The target was a DUF1798 domain-containing protein from Staphylococcus.

Target sequence: MDTMLINDLINELHTIEDRYNIVKNSETNYDFYEVVYPYSQAIDTKLENLIKLKPQIIQLSYMNANKFDLLIKSYKELSVDCHFYRTSKKLFNEKLKAVNYDLNYIYQTIEG

Starting nanobody, numbered sequentially along the chain: QVQLVESGGGLVQAGGSLRLSCAVSGRTLSIGSFGWFRQAPGKEREFVAGILRGPDLTYVADSAKGRFTISRDNAKNSVYLQMDSLKPEDTALYYCAASRNLDLKLLPKPENYDYWGQGTQVTVSS

In silico complex, binder last:
Amino acid sequence: MDTMLINDLINELHTIEDRYNIVKNSETNYDFYEVVYPYSQAIDTKLENLIKLKPQIIQLSYMNANKFDLLIKSYKELSVDCHFYRTSKKLFNEKLKAVNYDLNYIYQTIEG
Amino acid sequence: QVQLVESGGGLVQAGGSLRLSCAVSGRTLSIGSFGWFRQAPGKEREFVAGILRGPDLTYVADSAKGRFTISRDNAKNSVYLQMDSLKPEDTALYYCAASRNLDLKLLPKPENYDYWGQGTQVTVSS
């Protein structure tokens, strides 16, 4: 199972968080077509590779199909929502923490 | 609330290079974009290059494309303009500017920028 992909996605959460902090401090939004869409497409590509590992990931003790599907959905939402001032700080941070926890669980469990 | 101080200007022969620096201080977290502009005597202020904070996407004016590069150092709160293959026509006072806006399309527009430095002189001799 490709742990490099999982680690890459964990590290990418720092970029997502950084973009959100810039948005909240500047009180402005990134342009959708010039910035958001290309970024979200790049993230979607990484997530499609993670989806290929779903059969193995859902075998882990604290994973299942529903939790995996929520992880994918939440990551996609973060990759878009981090670019907008109106995104709730509380809900964004809660989702970011949940995604980070799930990815680290998968990474740690595979690494052994 | 935001202060910008340019440095690195000077006299250089045509074909030479200079690197301009812009030290940024104050409420730096509120800034979303930076630009470099220039003004020669008797001419209007002209966009040179801009950079969008976060993805660090850049836009360079046609007159500078291929010769000038804008960059940032987040740790040093600094913006740079690397100027290569300088021409006498590049002689101008160079200004650093900053804006809250995160829109790539606004980088060339001087009205986008709320904060301006005092400028640093670049003189290119033939």

All structures and effects on binding were computed predictions, not measurements.

## Mutant 1

Four binder edits, leucine 29 to serine, glycine 54 to phenylalanine, arginine 100 to asparagine and leucine 106 to arginine, together reduced predicted binding and were dropped. In CDR2, Phe54 lay against target Asp18, Arg19 and Ile22 and added backbone hydrogen bonds, but its neighbours lost packing against target Ile22 and Tyr30. Binder position 100 also lost its polar contacts, so no single edit could be blamed.

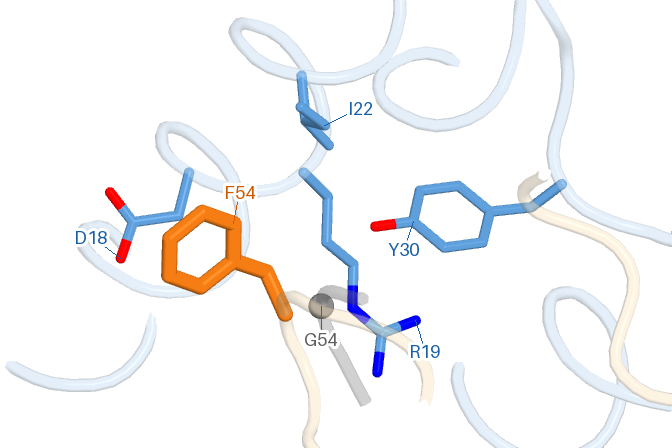
Glycine 54 to phenylalanine (old side chain gray, new orange), with target Asp18, Arg19, Ile22 and Tyr30 in blue. Each close-up shows one of several predicted models, with close polar atoms joined by dashes; the text goes by what most predictions agree on, which may be fewer bonds.

## Mutant 2

Alone, arginine 100 to asparagine left predicted binding essentially unchanged and was not kept. This CDR3 arginine had formed a salt bridge with target Glu27 and hydrogen bonds to Ser26 and Thr28, whereas asparagine only grazed the target. Those bonds apparently contributed little, perhaps because water competes for such polar groups.

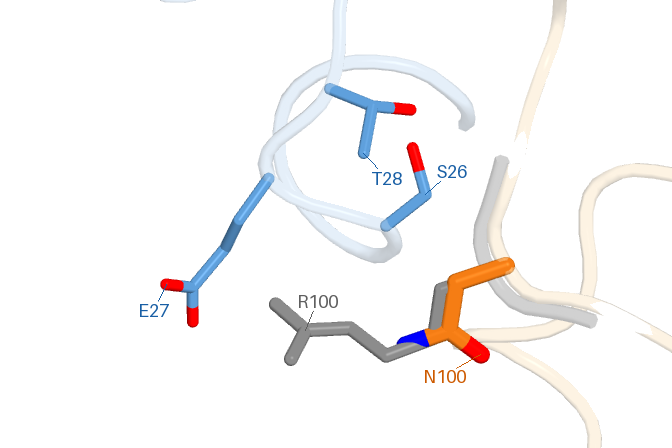
Arginine 100 to asparagine, beside target Ser26, Glu27 and Thr28.

## Mutant 3

Serine 30 to glycine, in CDR1, was expected to make little difference, and the baseline stood. Both residues only brushed target Asn25 and Ser26, so there was little contact to lose.

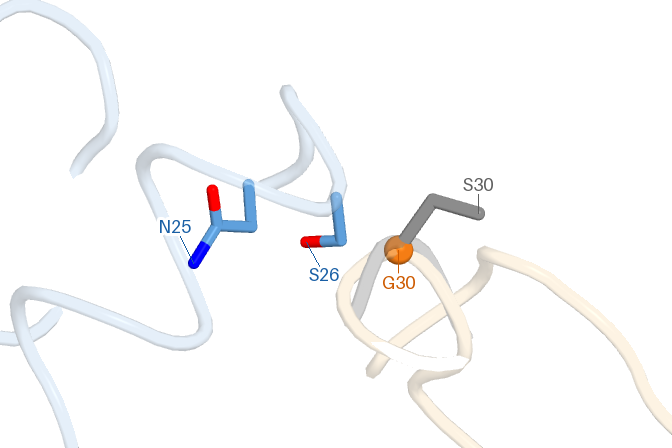
Serine 30 to glycine, near target Asn25 and Ser26.

## Mutant 4

Arginine 53 to serine greatly reduced predicted binding and was rejected. In CDR2, Arg53 had rested against target Ile22 and made a backbone hydrogen bond to Tyr30; the mutant could not be placed reliably. Arginine's long aliphatic stem may cover the isoleucine in a way that serine cannot.

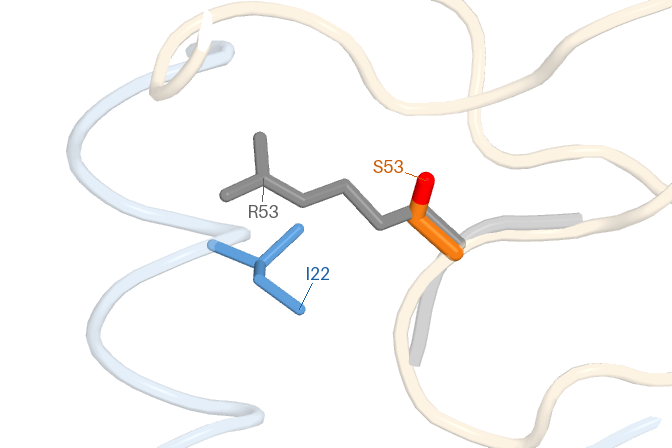
Arginine 53 to serine, with target Ile22.

## Mutant 5

This mutant combined leucine 29 to asparagine, serine 30 to tyrosine, leucine 52 to phenylalanine and arginine 100 to histidine. The set was expected to hurt severely and was discarded. Binder Leu29 and Leu52 had contacted target Asn25 and Tyr30, respectively, but without a dependable mutant complex the cause remained unresolved.

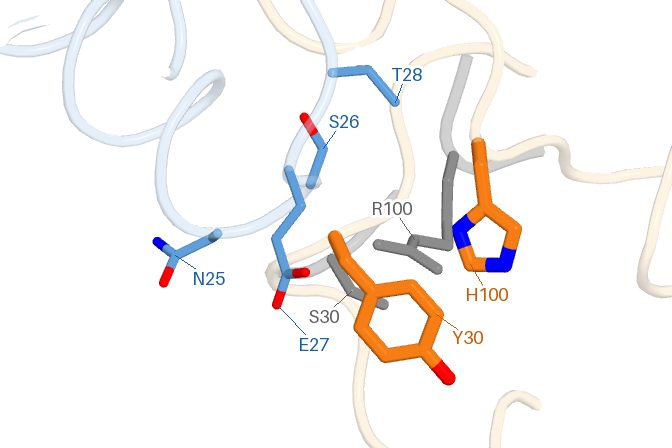
Arginine 100 to histidine and serine 30 to tyrosine, overlaid on the baseline pose by target Asn25 through Thr28.

## Mutant 6

With leucine 29 to methionine, predicted binding was reduced, so leucine stayed. Both side chains reached from CDR1 to target Asn25, and the contacts did not explain the difference.

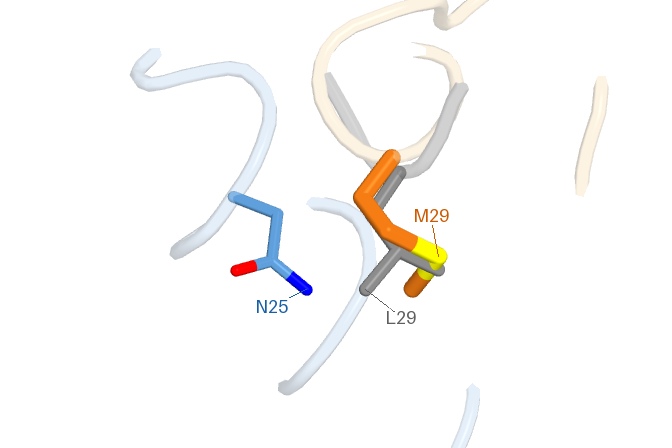
Leucine 29 to methionine, next to target Asn25.

## Mutant 7

Leucine 52 to histidine was expected to hurt greatly and was not retained. The CDR2 leucine had leaned on target Tyr30, and no convincing binding mode emerged with histidine. A more polar, flat ring may fit this spot less well than an aliphatic side chain.

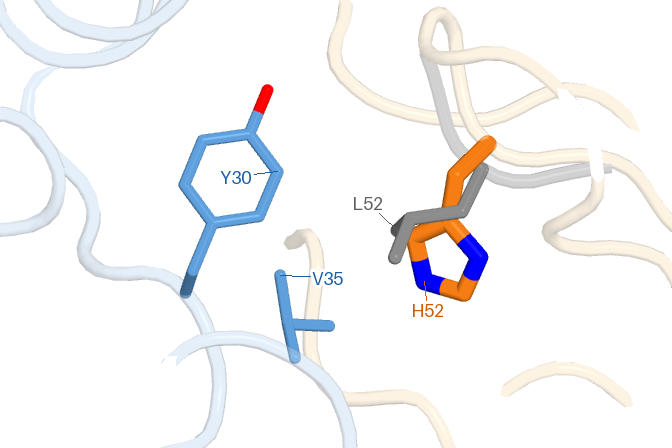
Leucine 52 to histidine, overlaid on the baseline pose by target Tyr30 and Val35.

## Mutant 8

Changing leucine 102 to proline sharply reduced predicted binding, leaving the baseline in place. From CDR3, Leu102 had nestled among target Ile22, Val23, Thr28, Asn29 and Tyr30; the mutant's placement was uncertain. Proline probably filled this partly hydrophobic patch poorly and may also have distorted the loop.

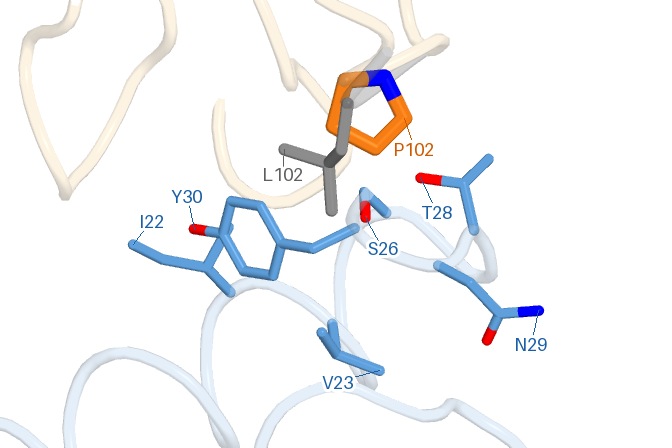
Leucine 102 to proline, overlaid on the baseline pose among target Ile22, Val23 and Tyr30.

## Mutant 9

Aspartate 103 to lysine improved predicted binding and entered the baseline. The CDR3 aspartate had sat near the similarly charged target Asp31. Lysine instead packed against target Tyr30 and Asp31 and hydrogen-bonded to the Asn29 backbone, while binder Leu104 and Lys105 gained backbone hydrogen bonds to target Glu34. Relieving the repulsion plausibly let the loop settle onto this acidic stretch.

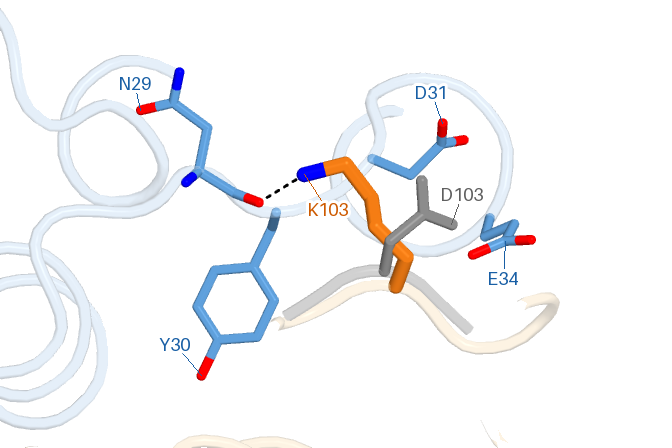
Aspartate 103 to lysine, with target Asn29, Tyr30, Asp31 and Glu34.

## Mutant 10

Proline 55 to leucine, in CDR2, was expected to hurt substantially and was set aside. Leucine kept proline's contacts with target Arg19 and Tyr30 and added Val35, so contacts alone did not account for the loss. Proline's rigid ring may help shape the loop.

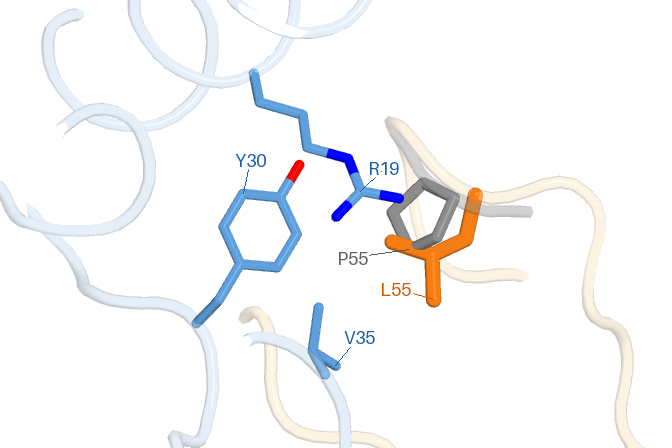
Proline 55 to leucine, beside target Arg19, Tyr30 and Val35.

## Mutant 11

Serine 30 to asparagine, arginine 53 to lysine, arginine 100 to leucine and leucine 102 to isoleucine jointly reduced predicted binding by a wide margin; none was kept. Binder Lys53 preserved arginine's contacts, and Asn30 gained a hydrogen bond to target Asn25. However, binder Ile102 no longer packed against target Ile22 and Val23, and binder Leu29 and Lys103 also lost packing. Isoleucine's branching near the backbone may have limited its reach, although that edit was not isolated.

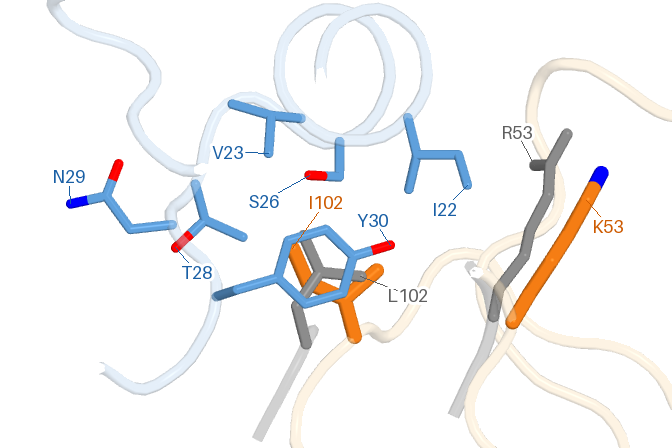
Leucine 102 to isoleucine and arginine 53 to lysine, near target Ile22, Val23 and Tyr30.

## Mutant 12

Leucine 29 to alanine was expected to help and was carried forward. Alanine still touched target Asn25, and binder Pro55 gained contact with target Val35. Given the methionine result, a large hydrophobic side chain seemed a poor match for the polar asparagine.

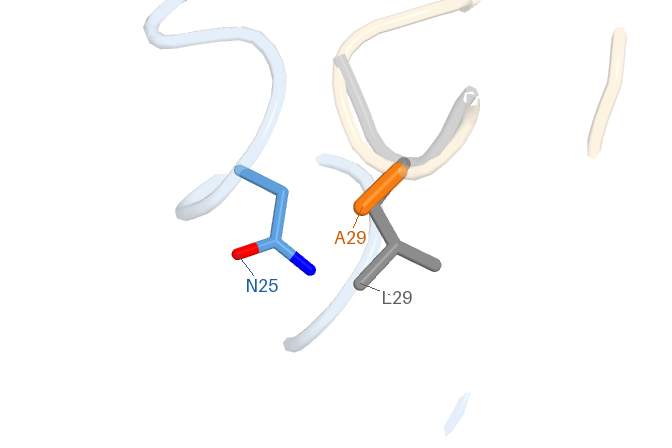
Leucine 29 to alanine, next to target Asn25.

## Mutant 13

The reversal of alanine 29 to leucine accompanied arginine 53 to tryptophan, glycine 54 to lysine and leucine 102 to phenylalanine. Predicted binding was greatly reduced, and the baseline remained. No reliable complex was obtained. Binder Arg53 and Leu102 had both met target Ile22, where two aromatic replacements may have been crowded, but the other edits could also have contributed.

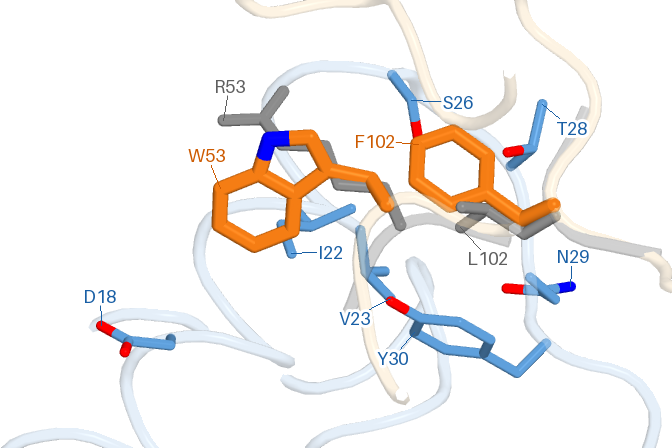
Leucine 102 to phenylalanine and arginine 53 to tryptophan, overlaid on the baseline pose by target Asp18, Ile22, Val23 and Tyr30.

## Mutant 14

Retested with binder Ala29 present, proline 55 to leucine again reduced predicted binding sharply and was rejected. Leucine held target Tyr30 and Val35 but lost Arg19. Binder Leu52 also lost its packing against target Tyr30, and CDR3 its backbone hydrogen bonds to target Glu34, suggesting a disturbance beyond CDR2.

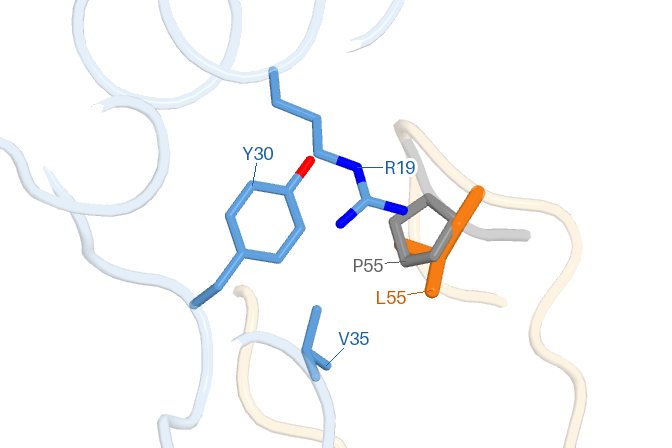
Proline 55 to leucine, with target Arg19, Tyr30 and Val35.

## Mutant 15

Isoleucine 31 to valine, glycine 54 to leucine, asparagine 101 to threonine and lysine 105 to histidine together improved predicted binding, and all joined the baseline. Where glycine had only skimmed the surface, Leu54 covered target Asp18, Arg19 and Ile22 and made a backbone hydrogen bond to Tyr30, although binder residues 52, 53 and 55 lost contacts with that tyrosine. Binder His105 kept the backbone bond to target Glu34 and added packing and further hydrogen bonding there. Binder positions 31 and 101 made little or no contact before or after, so the gain plausibly arose at 54 or 105, though neither was tested alone.

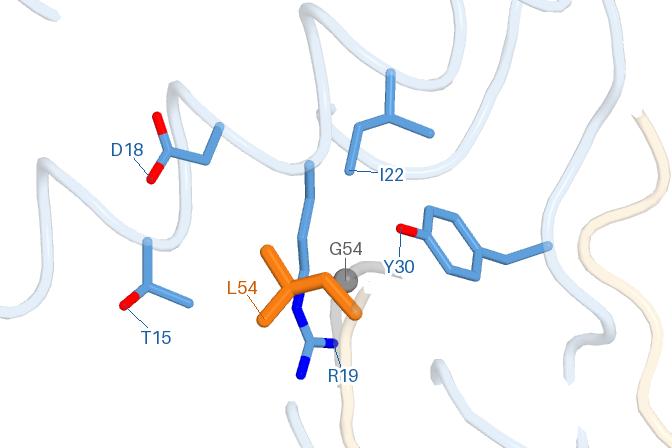
Glycine 54 to leucine, among target Thr15, Asp18, Arg19, Ile22 and Tyr30.

## Mutant 16

The combination of leucine 52 to tyrosine, proline 55 to glycine, arginine 100 to glutamine and leucine 104 to isoleucine was expected to hurt severely and was dropped. Binder Pro55 had contacted target Arg19 and Val35, and binder Leu104 had bonded to target Glu34. The mutant had no well-defined orientation; glycine may have loosened CDR2, but the effects could not be separated.

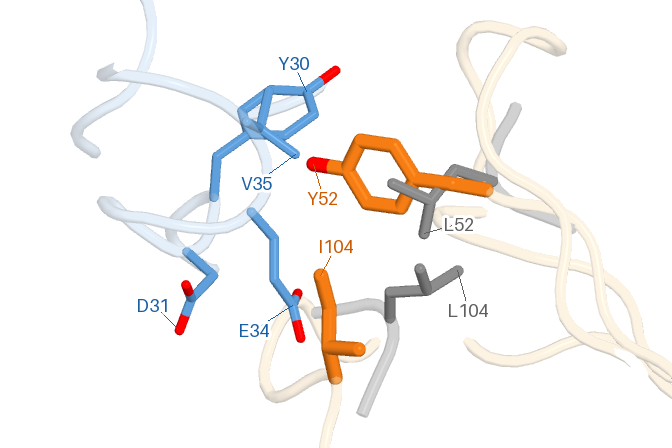
Leucine 104 to isoleucine and leucine 52 to tyrosine, overlaid on the baseline pose by target Tyr30, Asp31, Glu34 and Val35.

## Mutant 17

With serine 30 to threonine, proline 55 to glutamine, arginine 100 to phenylalanine and leucine 102 to valine, predicted binding was strongly reduced, and the baseline stood. The complex was too uncertain to interpret. Losing the proline, or shortening the side chain that reached target Ile22 and Val23, were possible causes.

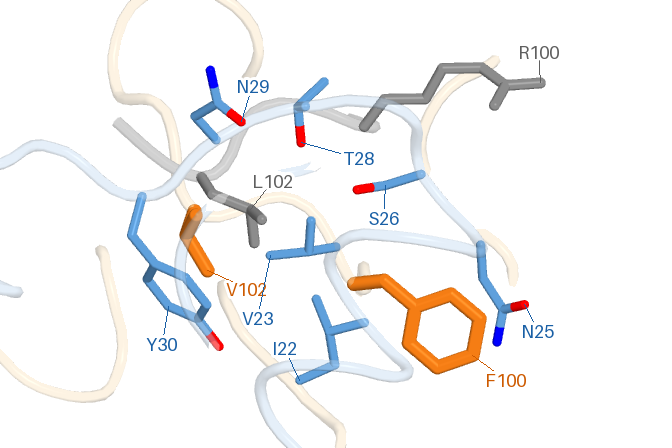
Leucine 102 to valine and arginine 100 to phenylalanine, near target Ile22, Val23, Ser26 and Thr28.

## Mutant 18

Arginine 53 to methionine was expected to hurt and was not adopted. Methionine kept the packing against target Ile22 and regained a backbone hydrogen bond to Tyr30. Binder Leu54 and Pro55, however, stopped packing against target Arg19, despite a new backbone bond to it from Leu54. A long nonpolar chain appeared to replace arginine only in part.

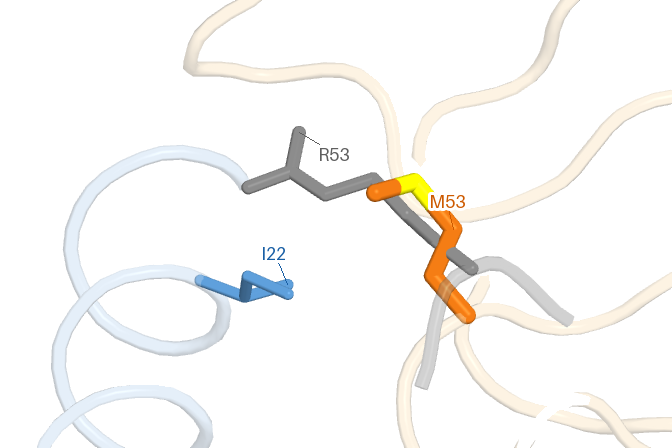
Arginine 53 to methionine, beside target Ile22.

## Final design and target preferences

Mutant 15 was the best design, with predicted binding greatly improved over the start and a confidently modelled interface. Its accumulated edits gave Ala29, Val31, Leu54, Thr101, Lys103 and His105.

Final sequence: QVQLVESGGGLVQAGGSLRLSCAVSGRTASVGSFGWFRQAPGKEREFVAGILRLPDLTYVADSAKGRFTISRDNAKNSVYLQMDSLKPEDTALYYCAASRTLKLHLLPKPENYDYWGQGTQVTVSS

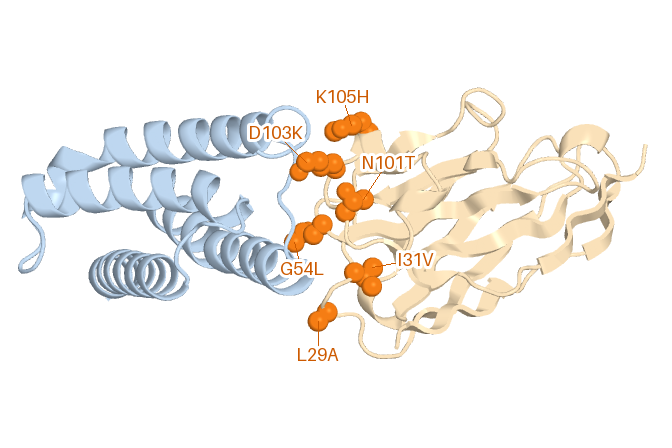
The final complex, with the target pale blue, the binder pale orange and side chains that differ from the start as orange spheres.

The predictions favored an interface carried by CDR2 and CDR3. In CDR3, this meant leucine at 102, spanning target Ile22, Val23 and Thr28 through Tyr30, and lysine rather than an acidic residue at 103, beside target Asp31. In CDR2, it meant a long arginine at 53, against target Ile22, and a rigid proline at 55. Binder Leu54 against the target helix and binder His105 at target Glu34 were favored only as part of a group. A small alanine suited binder position 29, while 30 and 100 each tolerated a smaller residue.

The predictions argued against replacing binder Arg53, Pro55 or Leu102, or placing histidine at 52. Every mutant that did so fared worse, even when it gained new contacts.